# Designing a minibinder for a Legionella short chain dehydrogenase

The target is a short chain dehydrogenase from Legionella.

Target sequence: MKSIAWITGAALGIGKEVALEMHRRGYQLILSDYNETALREVADATQADMIPFDVLDKHANKAAGEKILAKYGYVILCFLMQENMNRLT

Starting binder: MKKLVYRFVLEKDNLTEEQKKKILKIIKILIDIADENEAYIVVIDVPEVKDSKDTKKIKLEIFFNFNEPYPEEDKIDKKIEEIKEIRDEIYEED

Predicted complex (target, then binder):
Amino acid sequence: MKSIAWITGAALGIGKEVALEMHRRGYQLILSDYNETALREVADATQADMIPFDVLDKHANKAAGEKILAKYGYVILCFLMQENMNRLT
Amino acid sequence: MKKLVYRFVLEKDNLTEEQKKKILKIIKILIDIADENEAYIVVIDVPEVKDSKDTKKIKLEIFFNFNEPYPEEDKIDKKIEEIKEIRDEIYEED
Repeated sequence: MKSIAWITGAALGIGKEVALEMHRRGYQLILSDYNETALREVADATQADMIPFDVLDKHANKAAGEKILAKYGYVILCFLMQENMNRLT
Repeated sequence: MKKLVYRFVLEKDNLTEEQKKKILKIIKILIDIADENEAYIVVIDVPEVKDSKDTKKIKLEIFFNFNEPYPEEDKIDKKIEEIKEIRDEIYEED
């Protein structure tokens, strides 16, 4: 059974580094961020699935979780990283 | 199922590269706990925002959901103390 990790805020910063580390550990990744271009670069590097959305949108978060459960059935690890703080200042 | 909740407060903007490495070290310890115990982990970074002049904080909230056999809690507690020491180092680097 392959361990699955969902990482939000994965395009940059700490979230990107977590994605790279978990890929090295053999996790199947699902990556989310609103910056789809930057997210694609990380997803290509980690062979991850992508679900781009705005992590500050609670309805989009719920919809993303439902897609993940439908496709994978479960998630072993979930990192909800909200590093896009500069948008709020 | 058994659920443990840990909350950490990190009061920083613009983390240095060394501080990011220490946060990654904390996350690696959390992943080790999950790998060793077949546990589900949720790590949540929740910002506290009041207005444009307030200091922003990063909070980590960690959930473990363990299957049987349950872990020895003293072993988990030791790893949590290690995480707290690393957090203290982050504050000392300022």

All structures and binding outcomes here are computed predictions, and none has been measured.

1. We begin with I to Y at position 31 and D to W at position 45. In the binder's first helix, I31 rests against the target's M22, R25 and Y27; in its second strand, D45 pairs backbones with target L80 and touches M81. For this variant, binding probably deteriorates sharply. No reliable complex emerges, and either large ring could be crowding the interface.

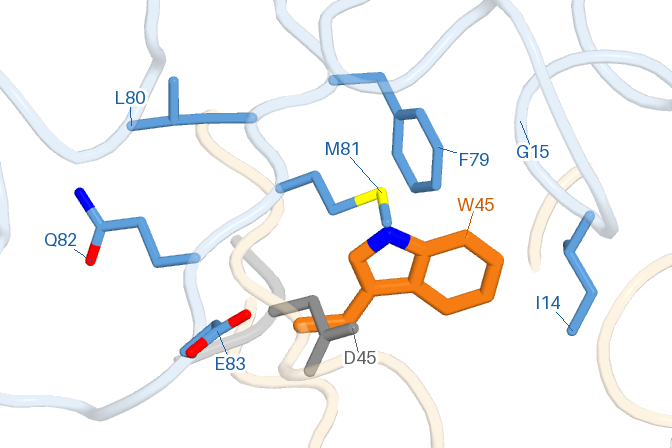
D to W at position 45 near target L80 and M81, with the old side chain gray, the new one orange and target residues blue. Each close-up shows one of several predicted models, with close polar atoms joined by dashes; a bond that most other predictions lack is treated as absent in the text.

2. Next come V to A at position 46 and I to Y at position 58, strand residues that only graze target Q82 and M85, respectively. The predicted hold on the target is about the same. Neither replacement keeps a steady contact, the binder shifts, and its I44 leaves target L80. These contacts seem to contribute little in this arrangement.

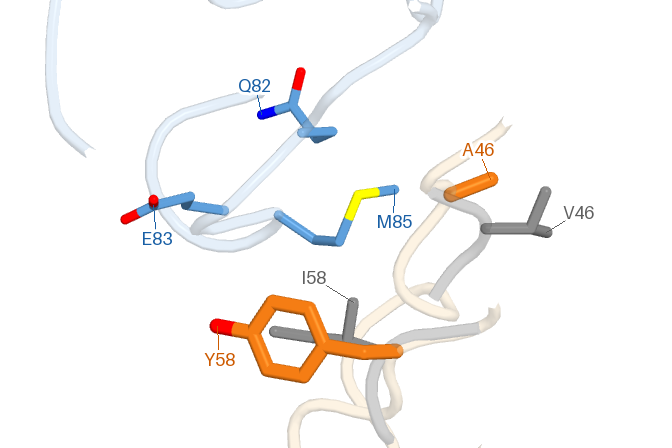
V to A at position 46 and I to Y at position 58, with target Q82, E83 and M85.

3. Now take K to Q at position 28 and V to T at position 42. The binder's helical K28 lies against target E21, while its strand residue V42 brushes C78. The model expects binding to fall. Q28 only skims target E21 and R25, T42 still brushes C78, and binder D45 loses M81. Removing a positive charge beside a glutamate may hurt, though the mutations are not tested separately.

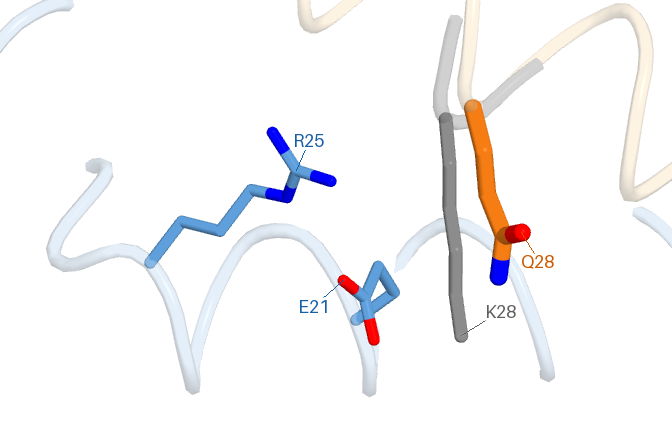
K to Q at position 28, with target E21 and R25.

4. This variant combines I to E at position 27, K to R at position 28 and A to L at position 39. Binder I27 nestles against target V18 and F79, K28 meets E21, and the loop residue A39 grazes I76. The predicted affinity trails that of the parent sequence by far. The model finds no convincing placement. Burying a carboxylate among hydrophobic side chains is the likeliest culprit of the three.

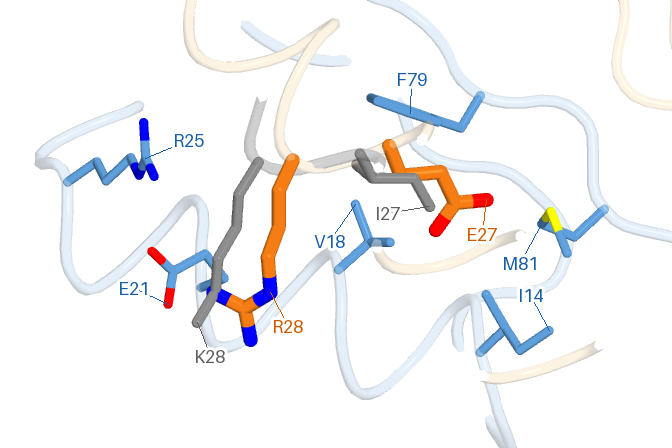
I to E at position 27 and K to R at position 28, near target V18, E21 and F79.

5. Here we have D to E at position 35, D to S at position 45 and E to I at position 48. Binder D35 forms a salt bridge with target R25 and a hydrogen bond with Y27, D45 pairs with L80 and touches M81, and E48 has no regular partner. Binding probably improves, and this becomes the parent sequence. E35 keeps both polar interactions and also leans on target Y27, plausibly through its extra methylene. S45 preserves the old contacts and I48 makes no lasting ones, so the credit cannot be assigned.

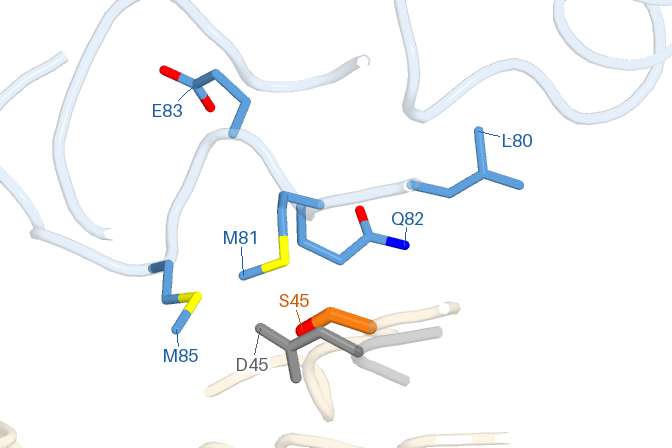
D to S at position 45, alongside target L80, M81 and Q82.

6. Consider K to R at position 20, where the binder's helix lies against target I14. The modelled grip is neither tighter nor looser. R20 makes only glancing contact with target G13 and I14, suggesting that either long, basic side chain will do here.

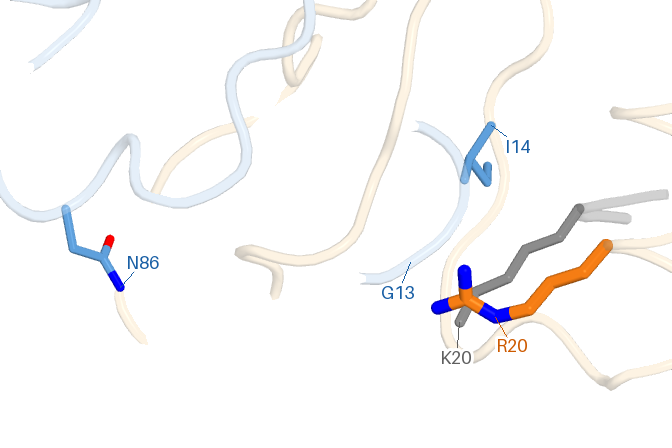
K to R at position 20, near target G13 and I14.

7. One helical turn along is L to Y at position 24, where the leucine sits on target E17 and V18. The model expects binding to drop. Y24 keeps both contacts and adds a hydrogen bond to the backbone of E17, so the contacts do not explain the loss. An extra hydrogen bond need not mean a better design.

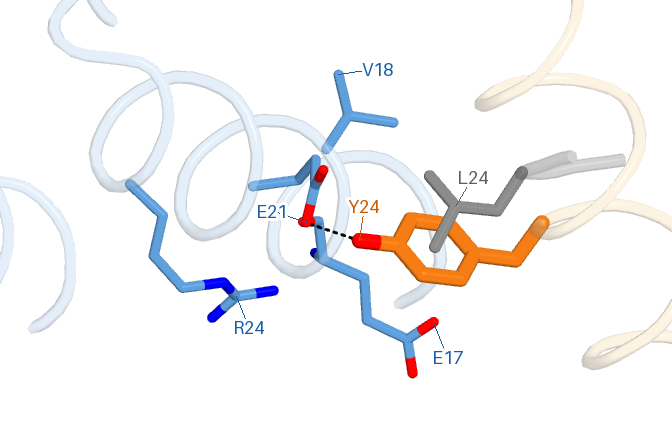
L to Y at position 24, with target E17, V18 and E21.

8. We turn to D to L at position 13, I to S at position 27 and Y to N at position 40. The binder's loop residue D13 has no steady partner, I27 covers target V18 and F79, and Y40 rests on I76. The computed affinity falls short of the parent's. S27 and N40 hardly reach those partners, and L13 just grazes target N84. The binder moves, with I44 and S45 losing their hold on target L80 and M81. Replacing two large side chains with small polar ones probably weakens the packing.

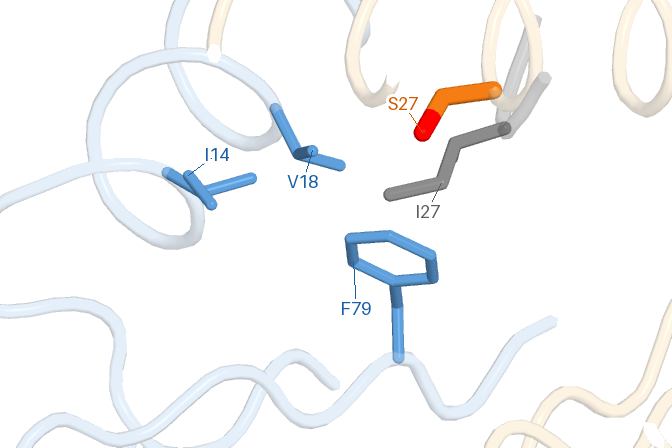
I to S at position 27, with target I14, V18 and F79.

9. The next mutations are E to D at position 35 and P to M at position 47. Binder E35 engages target R25 and Y27, and P47 sits against Q82. Binding probably deteriorates. D35 retains the polar interactions but loses the packing on Y27, while M47 skims target Q82 and N84. The strand slips, binder V42 replacing I41 opposite target L77 and C78, and binder K20 leaves I14. Either mutation could be responsible.

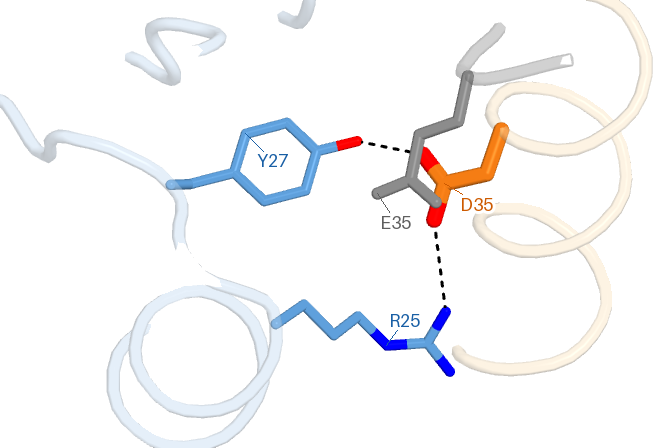
E to D at position 35, with target R25 and Y27.

10. Now come I to A at position 27, K to M at position 28 and V to H at position 43. Binder I27 touches target V18 and F79, K28 touches E21, and V43 pairs with C78 and L80 while packing against F79. The predicted hold is looser. The binder docks differently, with H43 against target W6, M28 against V18 and E21, and A27 scarcely reaching V18. Losing two hydrophobic contacts with F79 may undo the original arrangement.

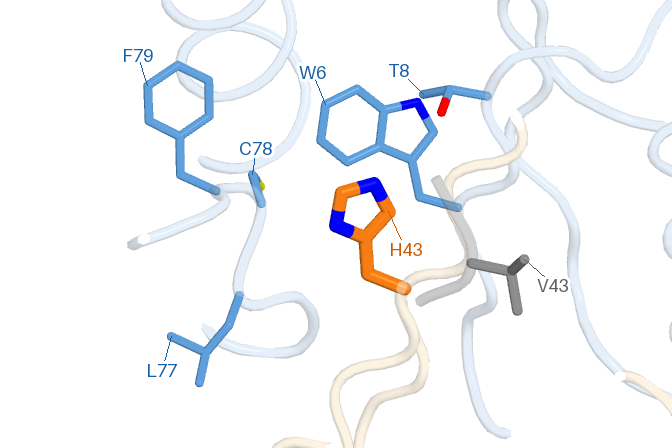
V to H at position 43 near target W6 and F79, with the old binder overlaid on the new pose.

11. This variant carries I to L at position 27, I to V at position 41 and V to F at position 46. Binder I27 lies on target V18 and F79, I41 touches L77 and pairs with C78, and V46 has no consistent contact. The model expects binding to hold. V41 keeps its predecessor's contacts, L27 lightly touches target I14, V18 and M81, and F46 grazes Q82. The binder shifts and its K20 leaves I14, yet these hydrophobic exchanges appear tolerable together.

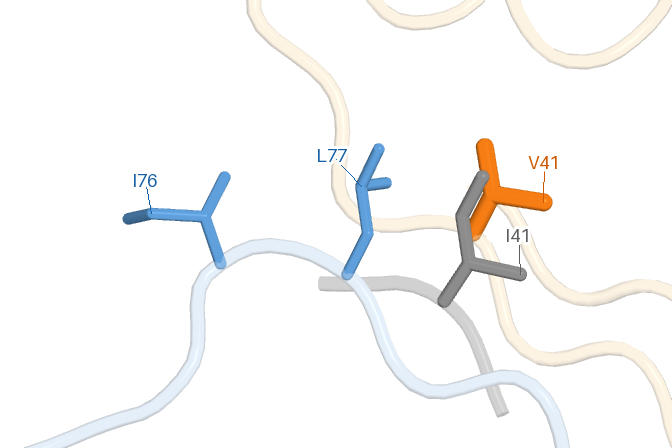
I to V at position 41, with target I76 and L77.

12. Take A to I at position 34, a helical site with no steady target contact. The predicted affinity trails the parent's. I34 only brushes target I76 and L77, which does not account for the decline. Perhaps the branched side chain fits poorly within the binder.

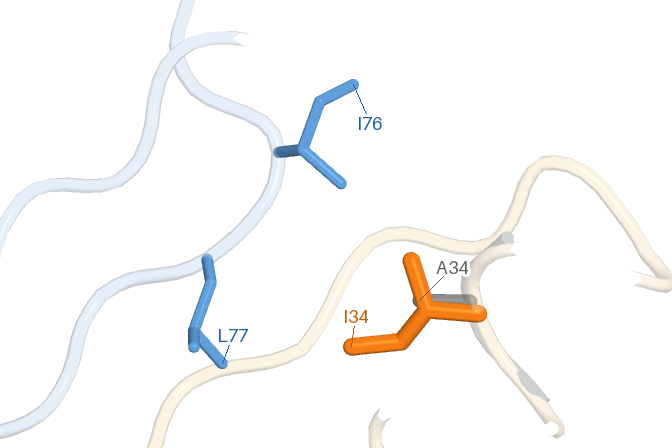
A to I at position 34, near target I76 and L77.

13. Next is Y to W at position 40, where the binder's strand rests a ring on target I76. Binding probably persists unchanged. W40 touches the same residue, so the larger ring seems to add nothing useful.

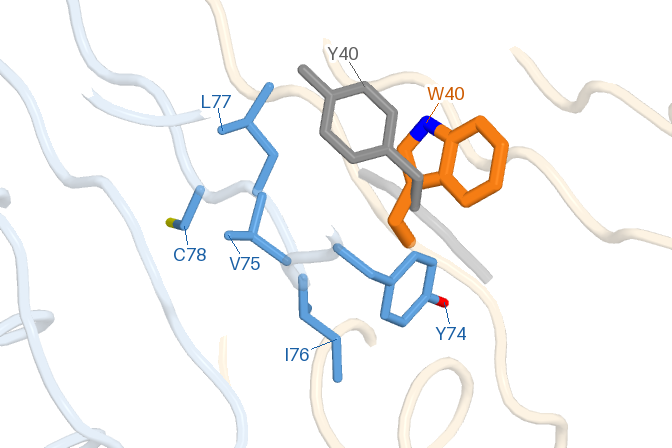
Y to W at position 40, beside target Y74, V75 and I76.

14. We come to P to R at position 47, where the proline contacts target Q82. The modelled hold is tighter, and we carry this mutation forward. R47 itself hardly touches Q82, but the strand realigns: binder V42 now pairs with target I76 and C78 and packs against L77, while I41 and V43 give up C78. Proline lacks a backbone NH, so removing it may help the strand pair. That cannot be the whole story, since methionine here accompanied a similar slip and a predicted loss, albeit alongside D35.

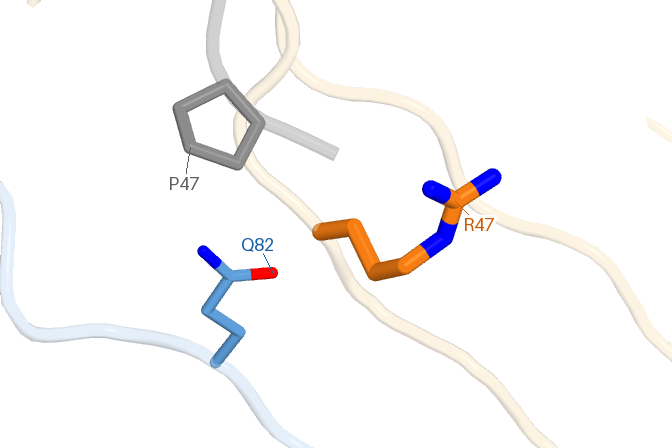
P to R at position 47 near target Q82, with the old binder overlaid on the new pose.

15. Consider A to Y at position 39 and I to W at position 41. Binder A39 grazes target I76, and I41 now pairs with that residue's backbone. The model expects binding to fall. Y39 settles against I76, but W41 loses the pairing and only skims V75 and I76, and binder K20 leaves I14. The added bulk may disturb this end of the strand.

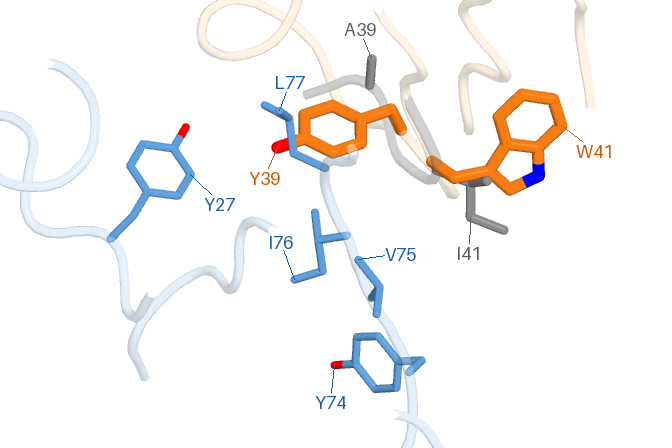
A to Y at position 39 and I to W at position 41, near target V75 and I76.

16. Here the mutations are E to D at position 35 and V to A at position 42. Binder E35 holds target R25 and Y27, while V42 pairs with I76 and C78 and touches L77. The predicted affinity lies far below the parent's. D35 keeps all those contacts, whereas A42 makes only a backbone bond to L77, and binder I31 loses target F79. Suspicion falls on alanine, which favors strands less than valine does, though it is not tested alone.

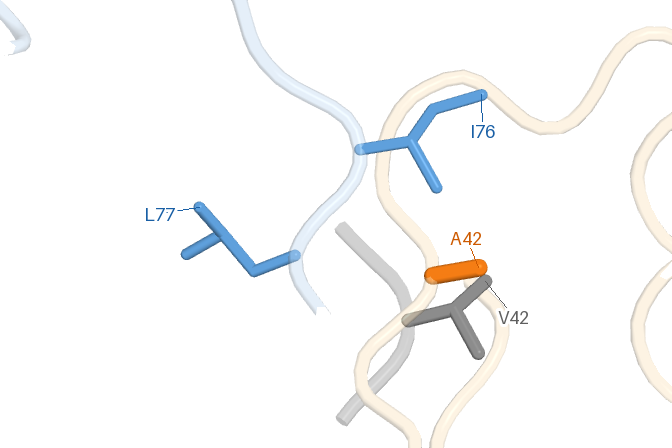
V to A at position 42, with target I76 and L77.

17. Now we have A to G at position 39 and V to A at position 46. Binder A39 brushes target I76, and V46, in the realigned strand, pairs with L80 and Q82 and touches M81. Binding probably deteriorates. G39 loses its contact, while A46 keeps its partners and adds F79. Binder I48 gains a backbone bond to target Q82, but in the helix K20 loses I14 and L24 loses V18. That loosening may outweigh the strand's gains.

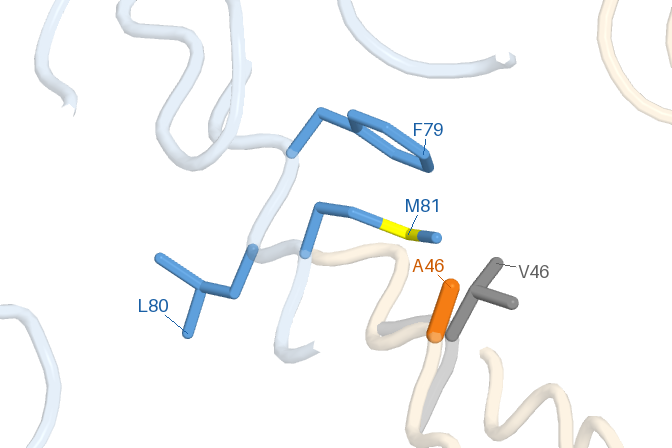
V to A at position 46, with target F79, L80 and M81.

18. This variant has I to S at position 41 and V to T at position 42. Both binder residues pair with target I76, and V42 also pairs with C78 and touches L77. The predicted grip is tighter, giving us a new parent sequence. T42 keeps valine's contacts, plausibly because it has the same branched shape, while S41 only grazes target Y74 and I76. Binder Y40 gains a hydrogen bond to target Y74 and V46 reaches F79, although I31 loses F79. Threonine appeared earlier in a variant predicted to be weaker, so its value may depend on the strand's alignment or the accompanying mutation.

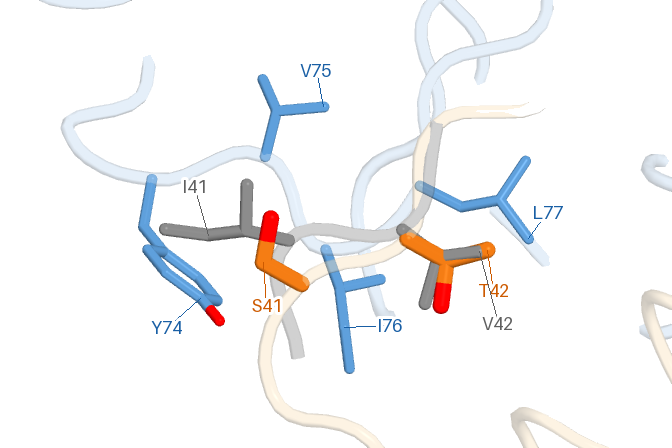
I to S at position 41 and V to T at position 42, with target Y74, I76 and L77.

19. Take I to A at position 23, where the binder's helix presses on target I14. The model expects binding to fall. A23 scarcely reaches I14, and farther off, binder Y40 loses its bond to target Y74 and T42 its packing on L77. The larger side chain probably helps seat the whole binder.

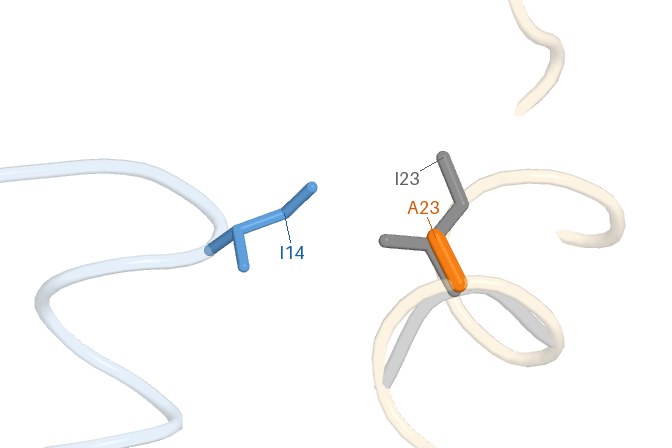
I to A at position 23, with target I14.

The best design is variant 18, predicted to bind far better than the start. It carries E35, S41, T42, S45, R47 and I48.

Final binder: MKKLVYRFVLEKDNLTEEQKKKILKIIKILIDIAEENEAYSTVISVRIVKDSKDTKKIKLEIFFNFNEPYPEEDKIDKKIEEIKEIRDEIYEED

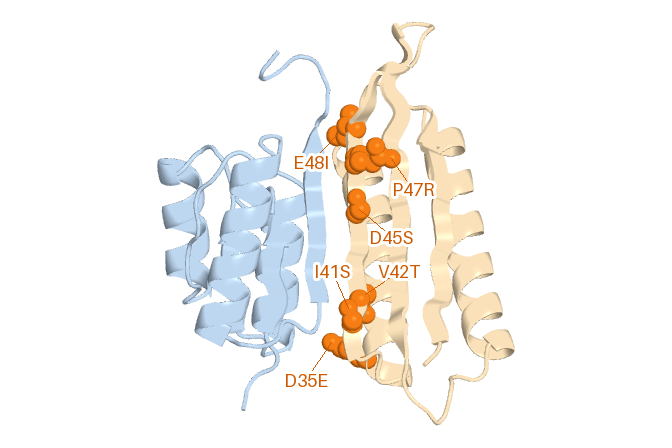
The final complex, with the target pale blue, the binder pale orange and side chains that differ from the start as orange spheres.

So what does this target want? The predictions favor a helix and a strand working together. On the binder's helix, they favor sizeable aliphatic side chains at positions 23, 24, 27 and 31, facing target I14, E17, V18, M22, L77 and F79. Binder K28 sits beside target E21, and the acidic D32 and E35 form salt bridges with R25, with E35 also engaging Y27.

On the binder's strand, positions 42, 44, 46 and 48 pair backbones with the target from I76 to N84. The predictions favor a branched threonine or valine at 42, with hydrophobic residues at the other three against target F79, M81 and E83. They also favor an aromatic ring at 40, a small side chain at 41 alongside T42, and arginine over proline at 47.

They argue against shrinking position 23 or enlarging 24 or 34. Less certainly, because these mutations came in groups, they argue against small or charged residues at 27, alanine at 42 and bulky rings at 31, 41 or 45.